Designing a minibinder against halocyanin

The target is halocyanin: MYSTDRRTFFRAAGAAALAASLAGCAGNGNDGEDDYVDEEPDYGGYLDDVPNYDRTVDATDQGEVRIDVGAGDGLQFEPPAVQISTGTRVVWEWTGEGGDHNVVEEDGAFESETTAAAGHEFSHTFEETGTYLYVCTPHEAVGMKGAVTVV

The starting design is a minibinder of 63 residues: SFEELYKNFEEYWEYERKKKLKRGLTEEEVEKAKESQEKFLREEPEIFEKYFKKNLERFRKEQ

The two are predicted to dock like this:
Amino acid sequence: MYSTDRRTFFRAAGAAALAASLAGCAGNGNDGEDDYVDEEPDYGGYLDDVPNYDRTVDATDQGEVRIDVGAGDGLQFEPPAVQISTGTRVVWEWTGEGGDHNVVEEDGAFESETTAAAGHEFSHTFEETGTYLYVCTPHEAVGMKGAVTVV
Amino acid sequence: SFEELYKNFEEYWEYERKKKLKRGLTEEEVEKAKESQEKFLREEPEIFEKYFKKNLERFRKEQ
Repeated sequence: MYSTDRRTFFRAAGAAALAASLAGCAGNGNDGEDDYVDEEPDYGGYLDDVPNYDRTVDATDQGEVRIDVGAGDGLQFEPPAVQISTGTRVVWEWTGEGGDHNVVEEDGAFESETTAAAGHEFSHTFEETGTYLYVCTPHEAVGMKGAVTVV
Repeated sequence: SFEELYKNFEEYWEYERKKKLKRGLTEEEVEKAKESQEKFLREEPEIFEKYFKKNLERFRKEQ
């Protein structure tokens, strides 16, 4: 049986819902992600102490994803976990809250400047599949961490 | 107390330090990361303690 809508194949599990979400949410900017992965990537317990982690955002249909540095009480990355496609540019933007922050990938794939400056941006374009775990080094003990899964 | 919080942080950090060295970070990189967190702990101990509980629980399960 062939599909009646080829666009729904890329978003097959929720074609109508994904289309409505994409038109409403994705087209309005980088906040309020409403699509989540069906099955959480294995983060090896890395995000267990991250207060704002519940589910991984599915951003695989986006060319650019934005993450706030200093969300919540100023000690969070928001969203803390995202799944993207290869070639996606991720932009971390500092809110100016919580003091000095950085974005440091645990295996050295990327590292930002350490700053408290509101509006500072750091970006990385992910070309290789895998799971990238990162941390704000001054706030690691309090769970300021995140993850990017590239599929 | 602050002293107890700091002792718990030091025990937690020794666990994380070993993991980081095994992954290839230098002693200098690990010490710099520790010092930045100690600064946060001294300046905002109540906020530090509020959020540190998950890491302390995780560390104690690993013991």

Every structure and every change in binding described here is a computer prediction, not a laboratory measurement.

For the Q37N, I47L mutant, the predicted strength of binding grows. On binder helix 2, Gln37 hydrogen-bonds to the backbone of target Ala141, whereas the shorter Asn37 also bonds to the backbone of Thr137 and Glu140. On helix 3, Ile47 only grazes target Leu75, while Leu47 rests against both Leu75 and Asp73. Either swap could account for the gain, and this mutant becomes the working design, the base for further swaps.

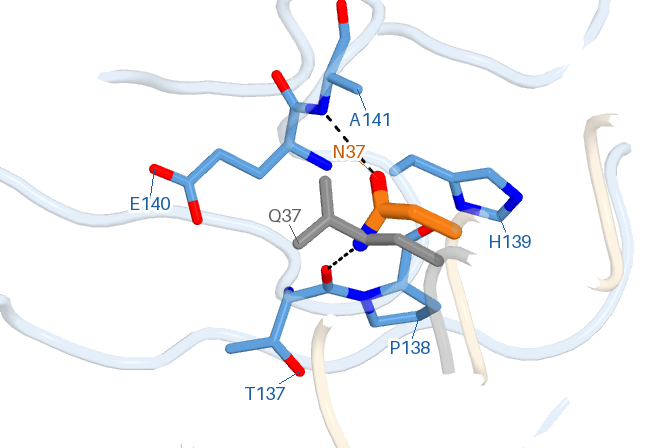
Q37N beside target residues Thr137 to Ala141, with the old side chain in gray, the new one in orange and the target's residues in blue. Only one of the repeated predictions is pictured each time, with dashes for its possible hydrogen bonds; the discussion ignores those that don't recur across predictions.

The N37R, F52Y mutant is predicted to bind far less tightly than the working design, and is dropped. It cannot be placed reliably on the target, so its contacts are unknown. A long arginine may not fit where Asn37 meets the target backbone, but the hydroxyl added to binder Phe52, which sits against target Ala141, could also contribute.

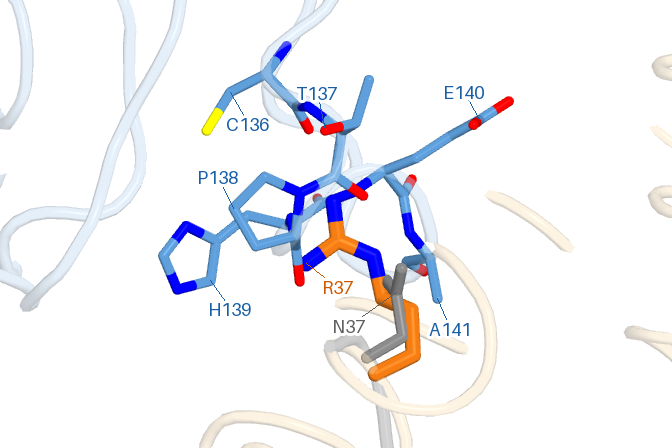
N37R laid onto the earlier design's pose, with target residues Cys136 to Ala141.

With E16K, F40M, L47K and Y51K together, the computed affinity declines sharply. No dependable binding arrangement emerges. In the working design, which stays as it is, Phe40, Leu47 and Tyr51 all touch target Leu75, and both rings also touch Val142. Lysines probably suit this greasy patch poorly, although the four swaps cannot be judged separately.

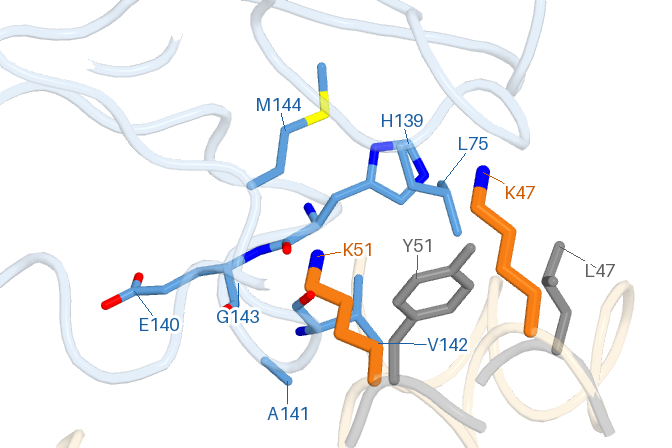
Y51K and L47K laid onto the earlier design's pose, with target Leu75 and His139 to Met144.

For F48V, the modelled strength of binding shrinks greatly. Phe48, on binder helix 3, covers target Ala141 and Val142, while valine reaches only Val142. Binder Asn55 also loses its hydrogen bond to the Ala141 backbone, and binder Asn37 comes off target Pro138. A short, branched side chain in place of a ring may unsettle the surrounding interface, and Phe48 stays.

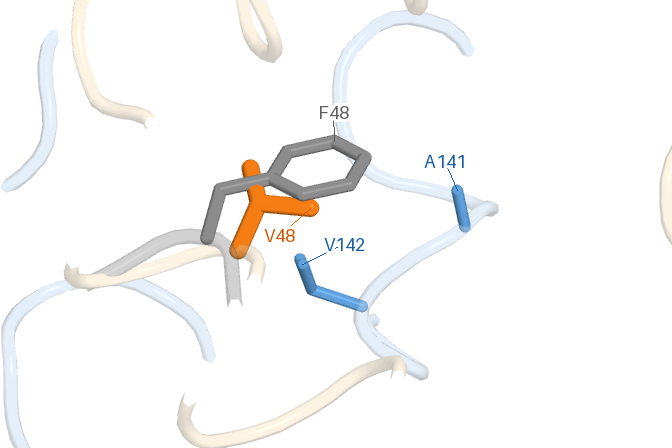
F48V beside target Ala141 and Val142.

The Y12W mutant is expected to bind more tightly than the working design. Tyr12, on binder helix 1, leans on target Ala141, and the larger tryptophan extends to Glu140 as well. That wider coverage may be what helps in this setting, even though binder Asn55 loses a hydrogen bond to target Asp49. Trp12 is carried forward.

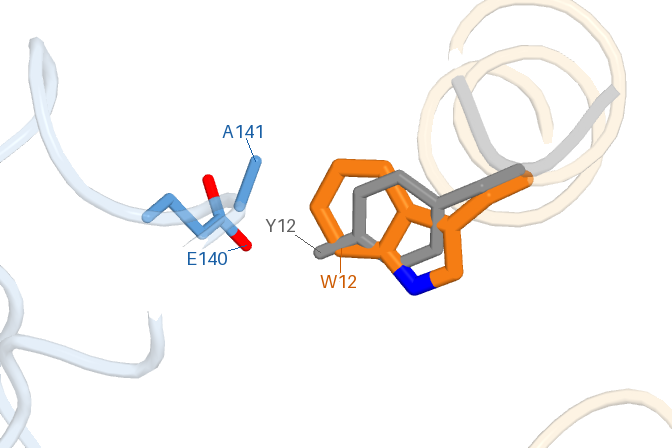
Y12W beside target Glu140 and Ala141.

For F40Y with N55R, the predicted affinity declines steeply, and neither swap is kept. Tyr40 retains the phenylalanine's contacts with target Leu75, His139 and Val142, but brings a polar hydroxyl to a largely nonpolar spot. Unlike the asparagine, Arg55 on helix 3 forms a salt bridge with target Asp49, yet it also approaches the positive Lys145. Burial of the hydroxyl or repulsion between like charges could outweigh the new bridge.

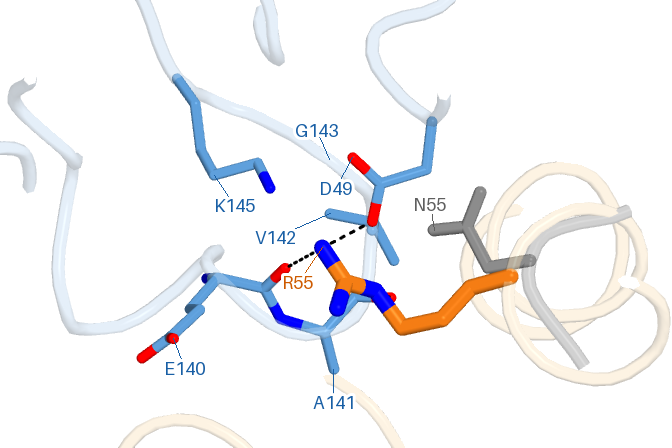
N55R among target Asp49, Glu140 to Gly143, and Lys145.

With Y51L, the computed strength of binding falls a long way, so Tyr51 stays. From helix 3, the tyrosine spans target Pro51, Asp73, Leu75 and Val142 and hydrogen-bonds to Asp73. Leucine keeps only Val142, and binder Leu47 and Lys50 lose their hold on Asp73 too. Being hydrophobic is apparently not enough here.

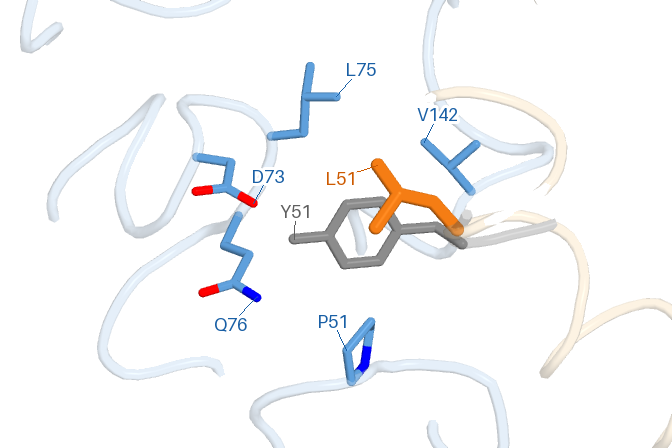
Y51L with target Pro51, Asp73, Leu75, Q76 and Val142.

The modelled complex with the Y51V mutant is much weaker than that with the working design. Valine likewise touches only target Val142 and offers no hydrogen bond to Asp73, while binder Asn55 loses its bond to the backbone of target Ala141. The swap is discarded, and the two replacements together suggest that the site needs tyrosine's reach, its hydroxyl or both.

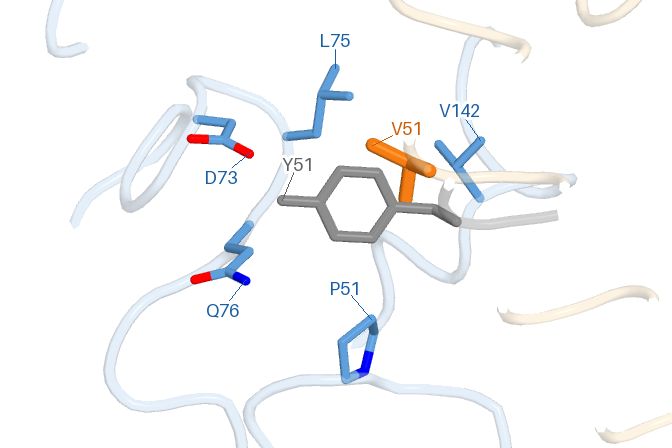
Y51V with target Pro51, Asp73, Leu75, Gln76 and Val142.

For the N55S, R58K mutant, the predicted affinity improves. On helix 3, the smaller Ser55 keeps the hydrogen bond to the backbone of target Ala141 but no longer presses on Asp49. Lys58 lies against target Asp48 and Asp49, as the arginine does, and moves its backbone hydrogen bond from Asp48 to Gly45, though it sits near Lys145. Binder Lys54 also settles onto target Asp49 and Val50, so the slimmer pair may let the helix seat better. Both swaps join the working design.

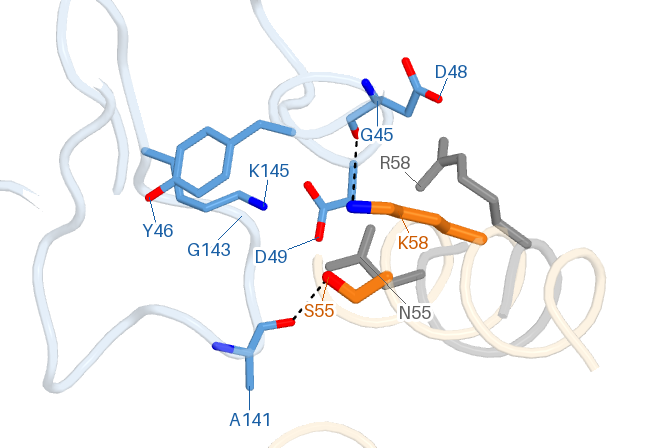
R58K and N55S with nearby target residues, including Gly45, Asp48, Asp49, Ala141 and Lys145.

With W12F, F40I, L47I and F52Y, the expected strength of binding shrinks severely, and the mutant is set aside. The binder shifts, and every swapped position covers less of the target: Phe12 loses Glu140, Ile40 loses His139 and Val142, Ile47 loses Leu75, and Tyr52 only brushes Ala141 and Val142. Thinner packing overall is a likely cause, with no single swap to blame.

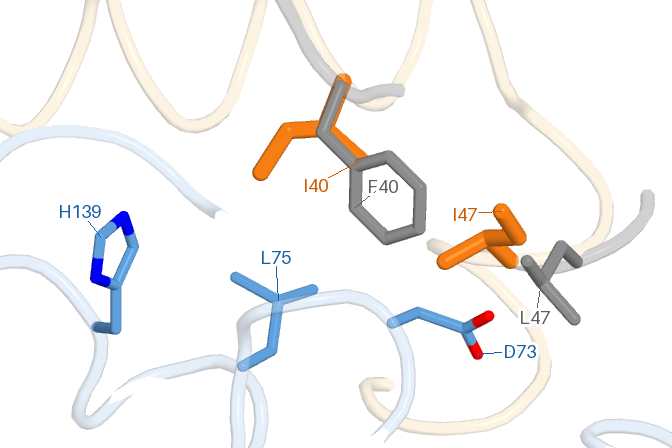
F40I and L47I near target Asp73, Leu75 and His139, with the old binder laid onto the new pose.

The S36W, N37I mutant is predicted to bind much less tightly than the working design, which is retained. Its position on the target is too uncertain to read contacts from. Isoleucine's side chain cannot make the hydrogen bonds that Asn37 offers the target backbone, and tryptophan may be too bulky where binder Ser36 meets target Pro138.

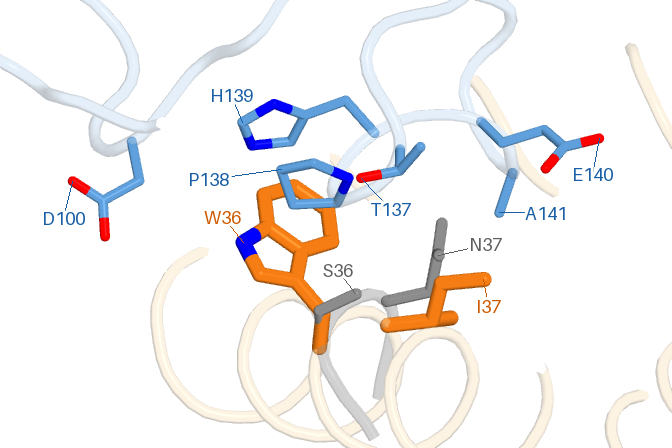
S36W and N37I laid onto the earlier design's pose, with target Asp100 and Thr137 to Ala141.

For L47R with Y51Q, the computed affinity drops heavily, and both swaps are rejected. Gln51 still hydrogen-bonds to target Asp73 and touches Leu75 and Val142, but misses Pro51. Arg47 trades packing against Asp73 for a bond to its backbone, and binder Lys50 loses its salt bridge to that residue. Flexible polar side chains seem a poor substitute for the leucine and ring together, even with hydrogen bonds in place.

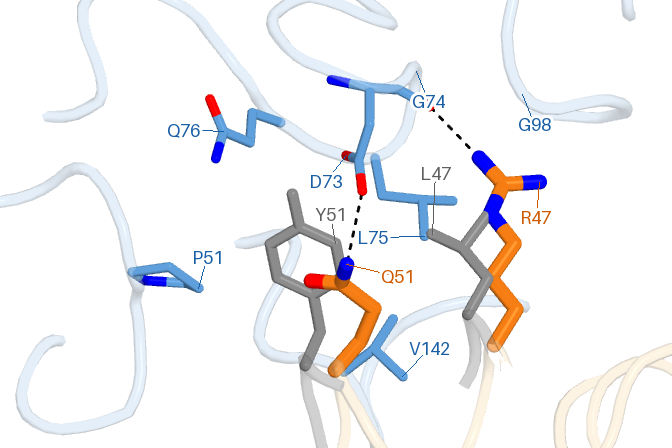
Y51Q and L47R with target residues including Pro51, Asp73, Leu75 and Val142.

For E10K, the predicted strength of binding persists at about the same level. Position 10, on helix 1, has no lasting contact with the target as either glutamate or lysine, which probably explains why reversing its charge matters so little. Binder Arg23 gains packing against target Glu106 without evident benefit, and the working design keeps Glu10.

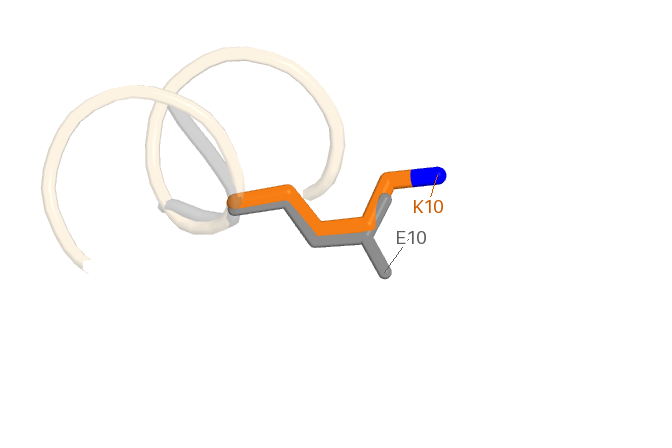
E10K, with no target residue close enough to be drawn.

The A33I, S36G, K53P, R61-containing mutant, made by adding K61R to those three swaps, is modelled as binding more tightly than the working design. Two previously idle positions now reach the target: Ile33 on helix 2 rests on Thr137, and Arg61 on helix 3 forms a salt bridge with Asp48. Gly36 gives up most of the serine's contact with target Pro138, while position 53 stays out of the interface. Binder Arg23 also engages target Glu106 more fully. The broader footprint may explain the gain, but no swap is tested alone, and all four are carried forward.

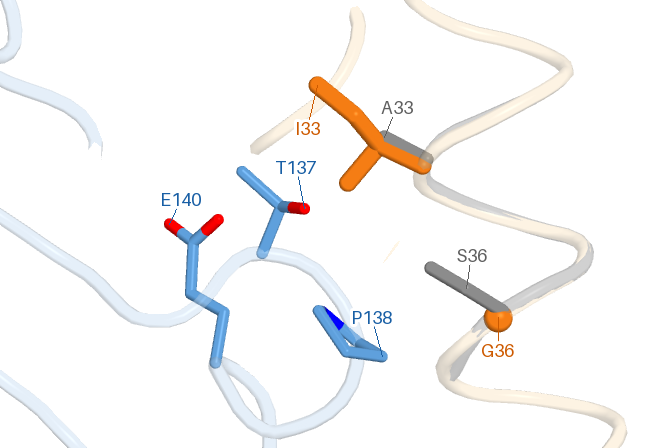
S36G and A33I near target Thr137, Pro138 and Glu140, with the old binder laid onto the new pose.

With W12Y, G36S, N37H and S55N, the expected affinity declines greatly, and none is adopted. His37 bonds to the backbone of target Pro138 instead of Thr137, and Tyr12 loses target Glu140. However, Ser36 regains Pro138 and Asn55 adds a bond to the Glu140 backbone. Binder Phe48 and Lys54 lose some packing, but these mixed changes do not clearly explain so large a fall.

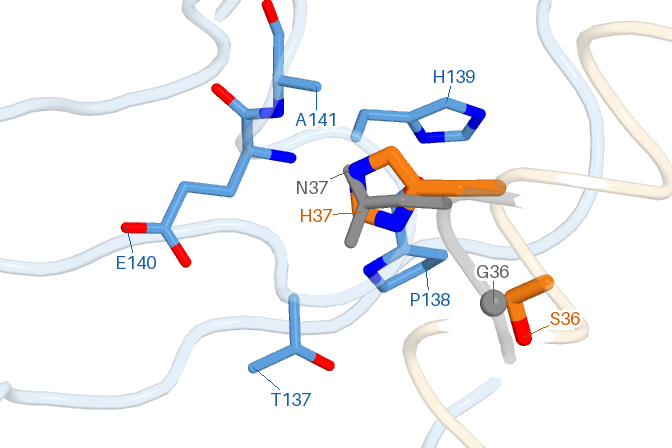
N37H and G36S beside target residues Thr137 to Ala141.

For W12Y alone, the computed strength of binding is about unchanged, and Trp12 stays. Tyrosine gives up target Glu140 but keeps Ala141, which binder Phe9 now touches too. Tryptophan's earlier advantage therefore seems to depend on the rest of the design, and this reversal by itself does not account for the preceding mutant's loss.

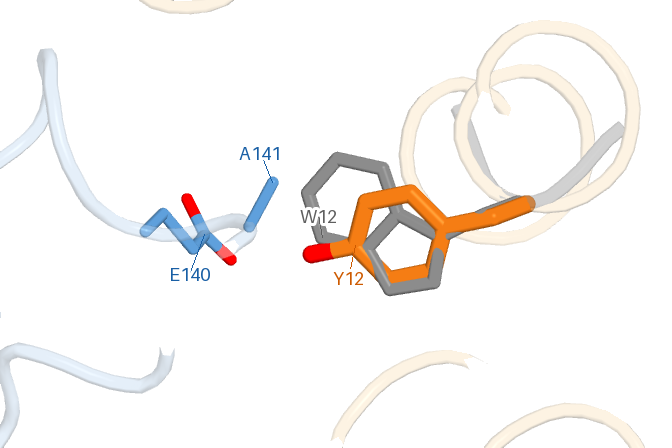
W12Y beside target Glu140 and Ala141.

The E29F, K50D mutant is predicted to bind about as tightly as the working design, and is not taken up. Position 29, on helix 2, makes no regular target contact in either form. On helix 3, Asp50 forfeits the lysine's salt bridge with target Asp73, which suggests that this bridge contributes little.

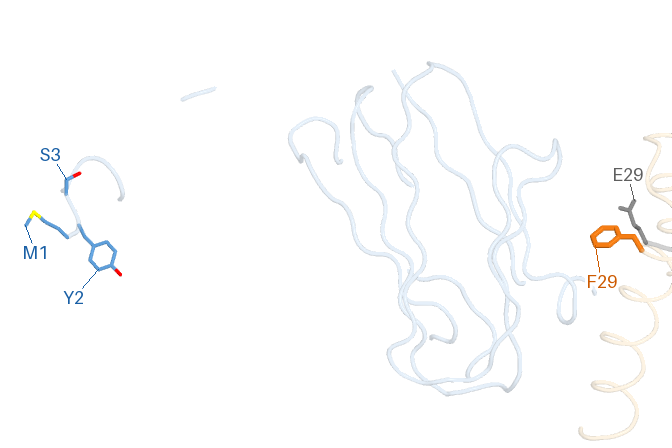
E29F with target Met1, Tyr2 and Ser3.

For L47M with F48H, the modelled affinity holds roughly steady, and the working design stands. Met47 preserves the leucine's packing against target Asp73 and Leu75. His48 only skims target Ala141 and Val142, where phenylalanine lies against both. Given the cost of valine there, a flat ring may matter more than those particular contacts, though Met47 could be compensating.

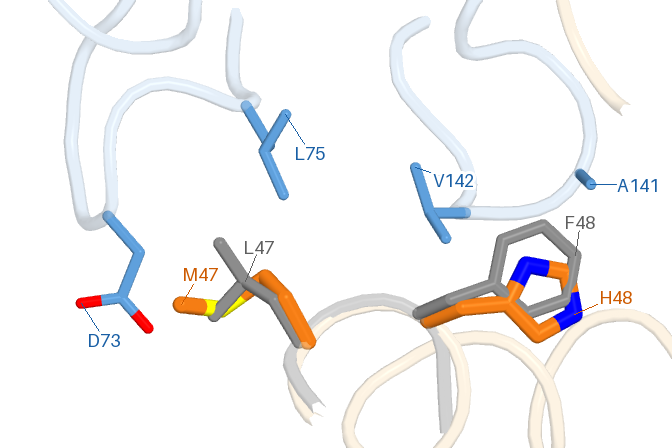
L47M and F48H with target Asp73, Leu75, Ala141 and Val142.

The best design overall carries Y12W, A33I, S36G, Q37N, I47L, K53P, N55S, R58K and K61R. It is predicted to bind far better than the starting design, and its interface is modelled with confidence.

Its sequence is: SFEELYKNFEEWWEYERKKKLKRGLTEEEVEKIKEGNEKFLREEPELFEKYFPKSLEKFRREQ

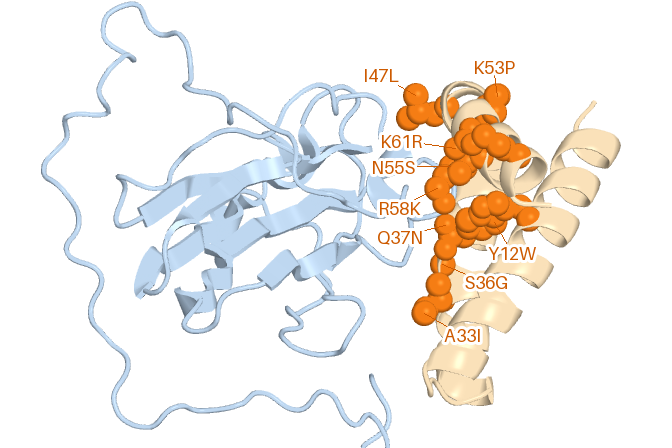
The whole final complex, with the target in pale blue, the binder in pale orange and the side chains that differ from the start as orange spheres.

Against halocyanin, the predictions favor a binder that covers the nonpolar patch around target Leu75, Ala141 and Val142. The clearest requirement is binder Tyr51, which combines broad packing with a hydrogen bond to target Asp73. Around it, they favor a ring at binder position 48, leucine or perhaps methionine at 47, and phenylalanines at 40 and 52, although the evidence for 40, 47 and 52 comes only from combined swaps. Position 12 accepts tryptophan or tyrosine in the best design.

Also on the evidence of combined swaps, the predictions favor compact polar side chains that bond to the target backbone around Ala141, namely binder Asn37 and Ser55. At the edges, the best design sets Ile33 against target Thr137, and Lys58 and Arg61 by the acidic Asp48 and Asp49, while the charge at binder positions 10 and 50 seems to matter little. The swaps to avoid are valine at 48 and leucine or valine at 51. Mutants that put a positive charge at 47 or 55, or replace Asn37 with something bulkier, are also predicted to bind far worse.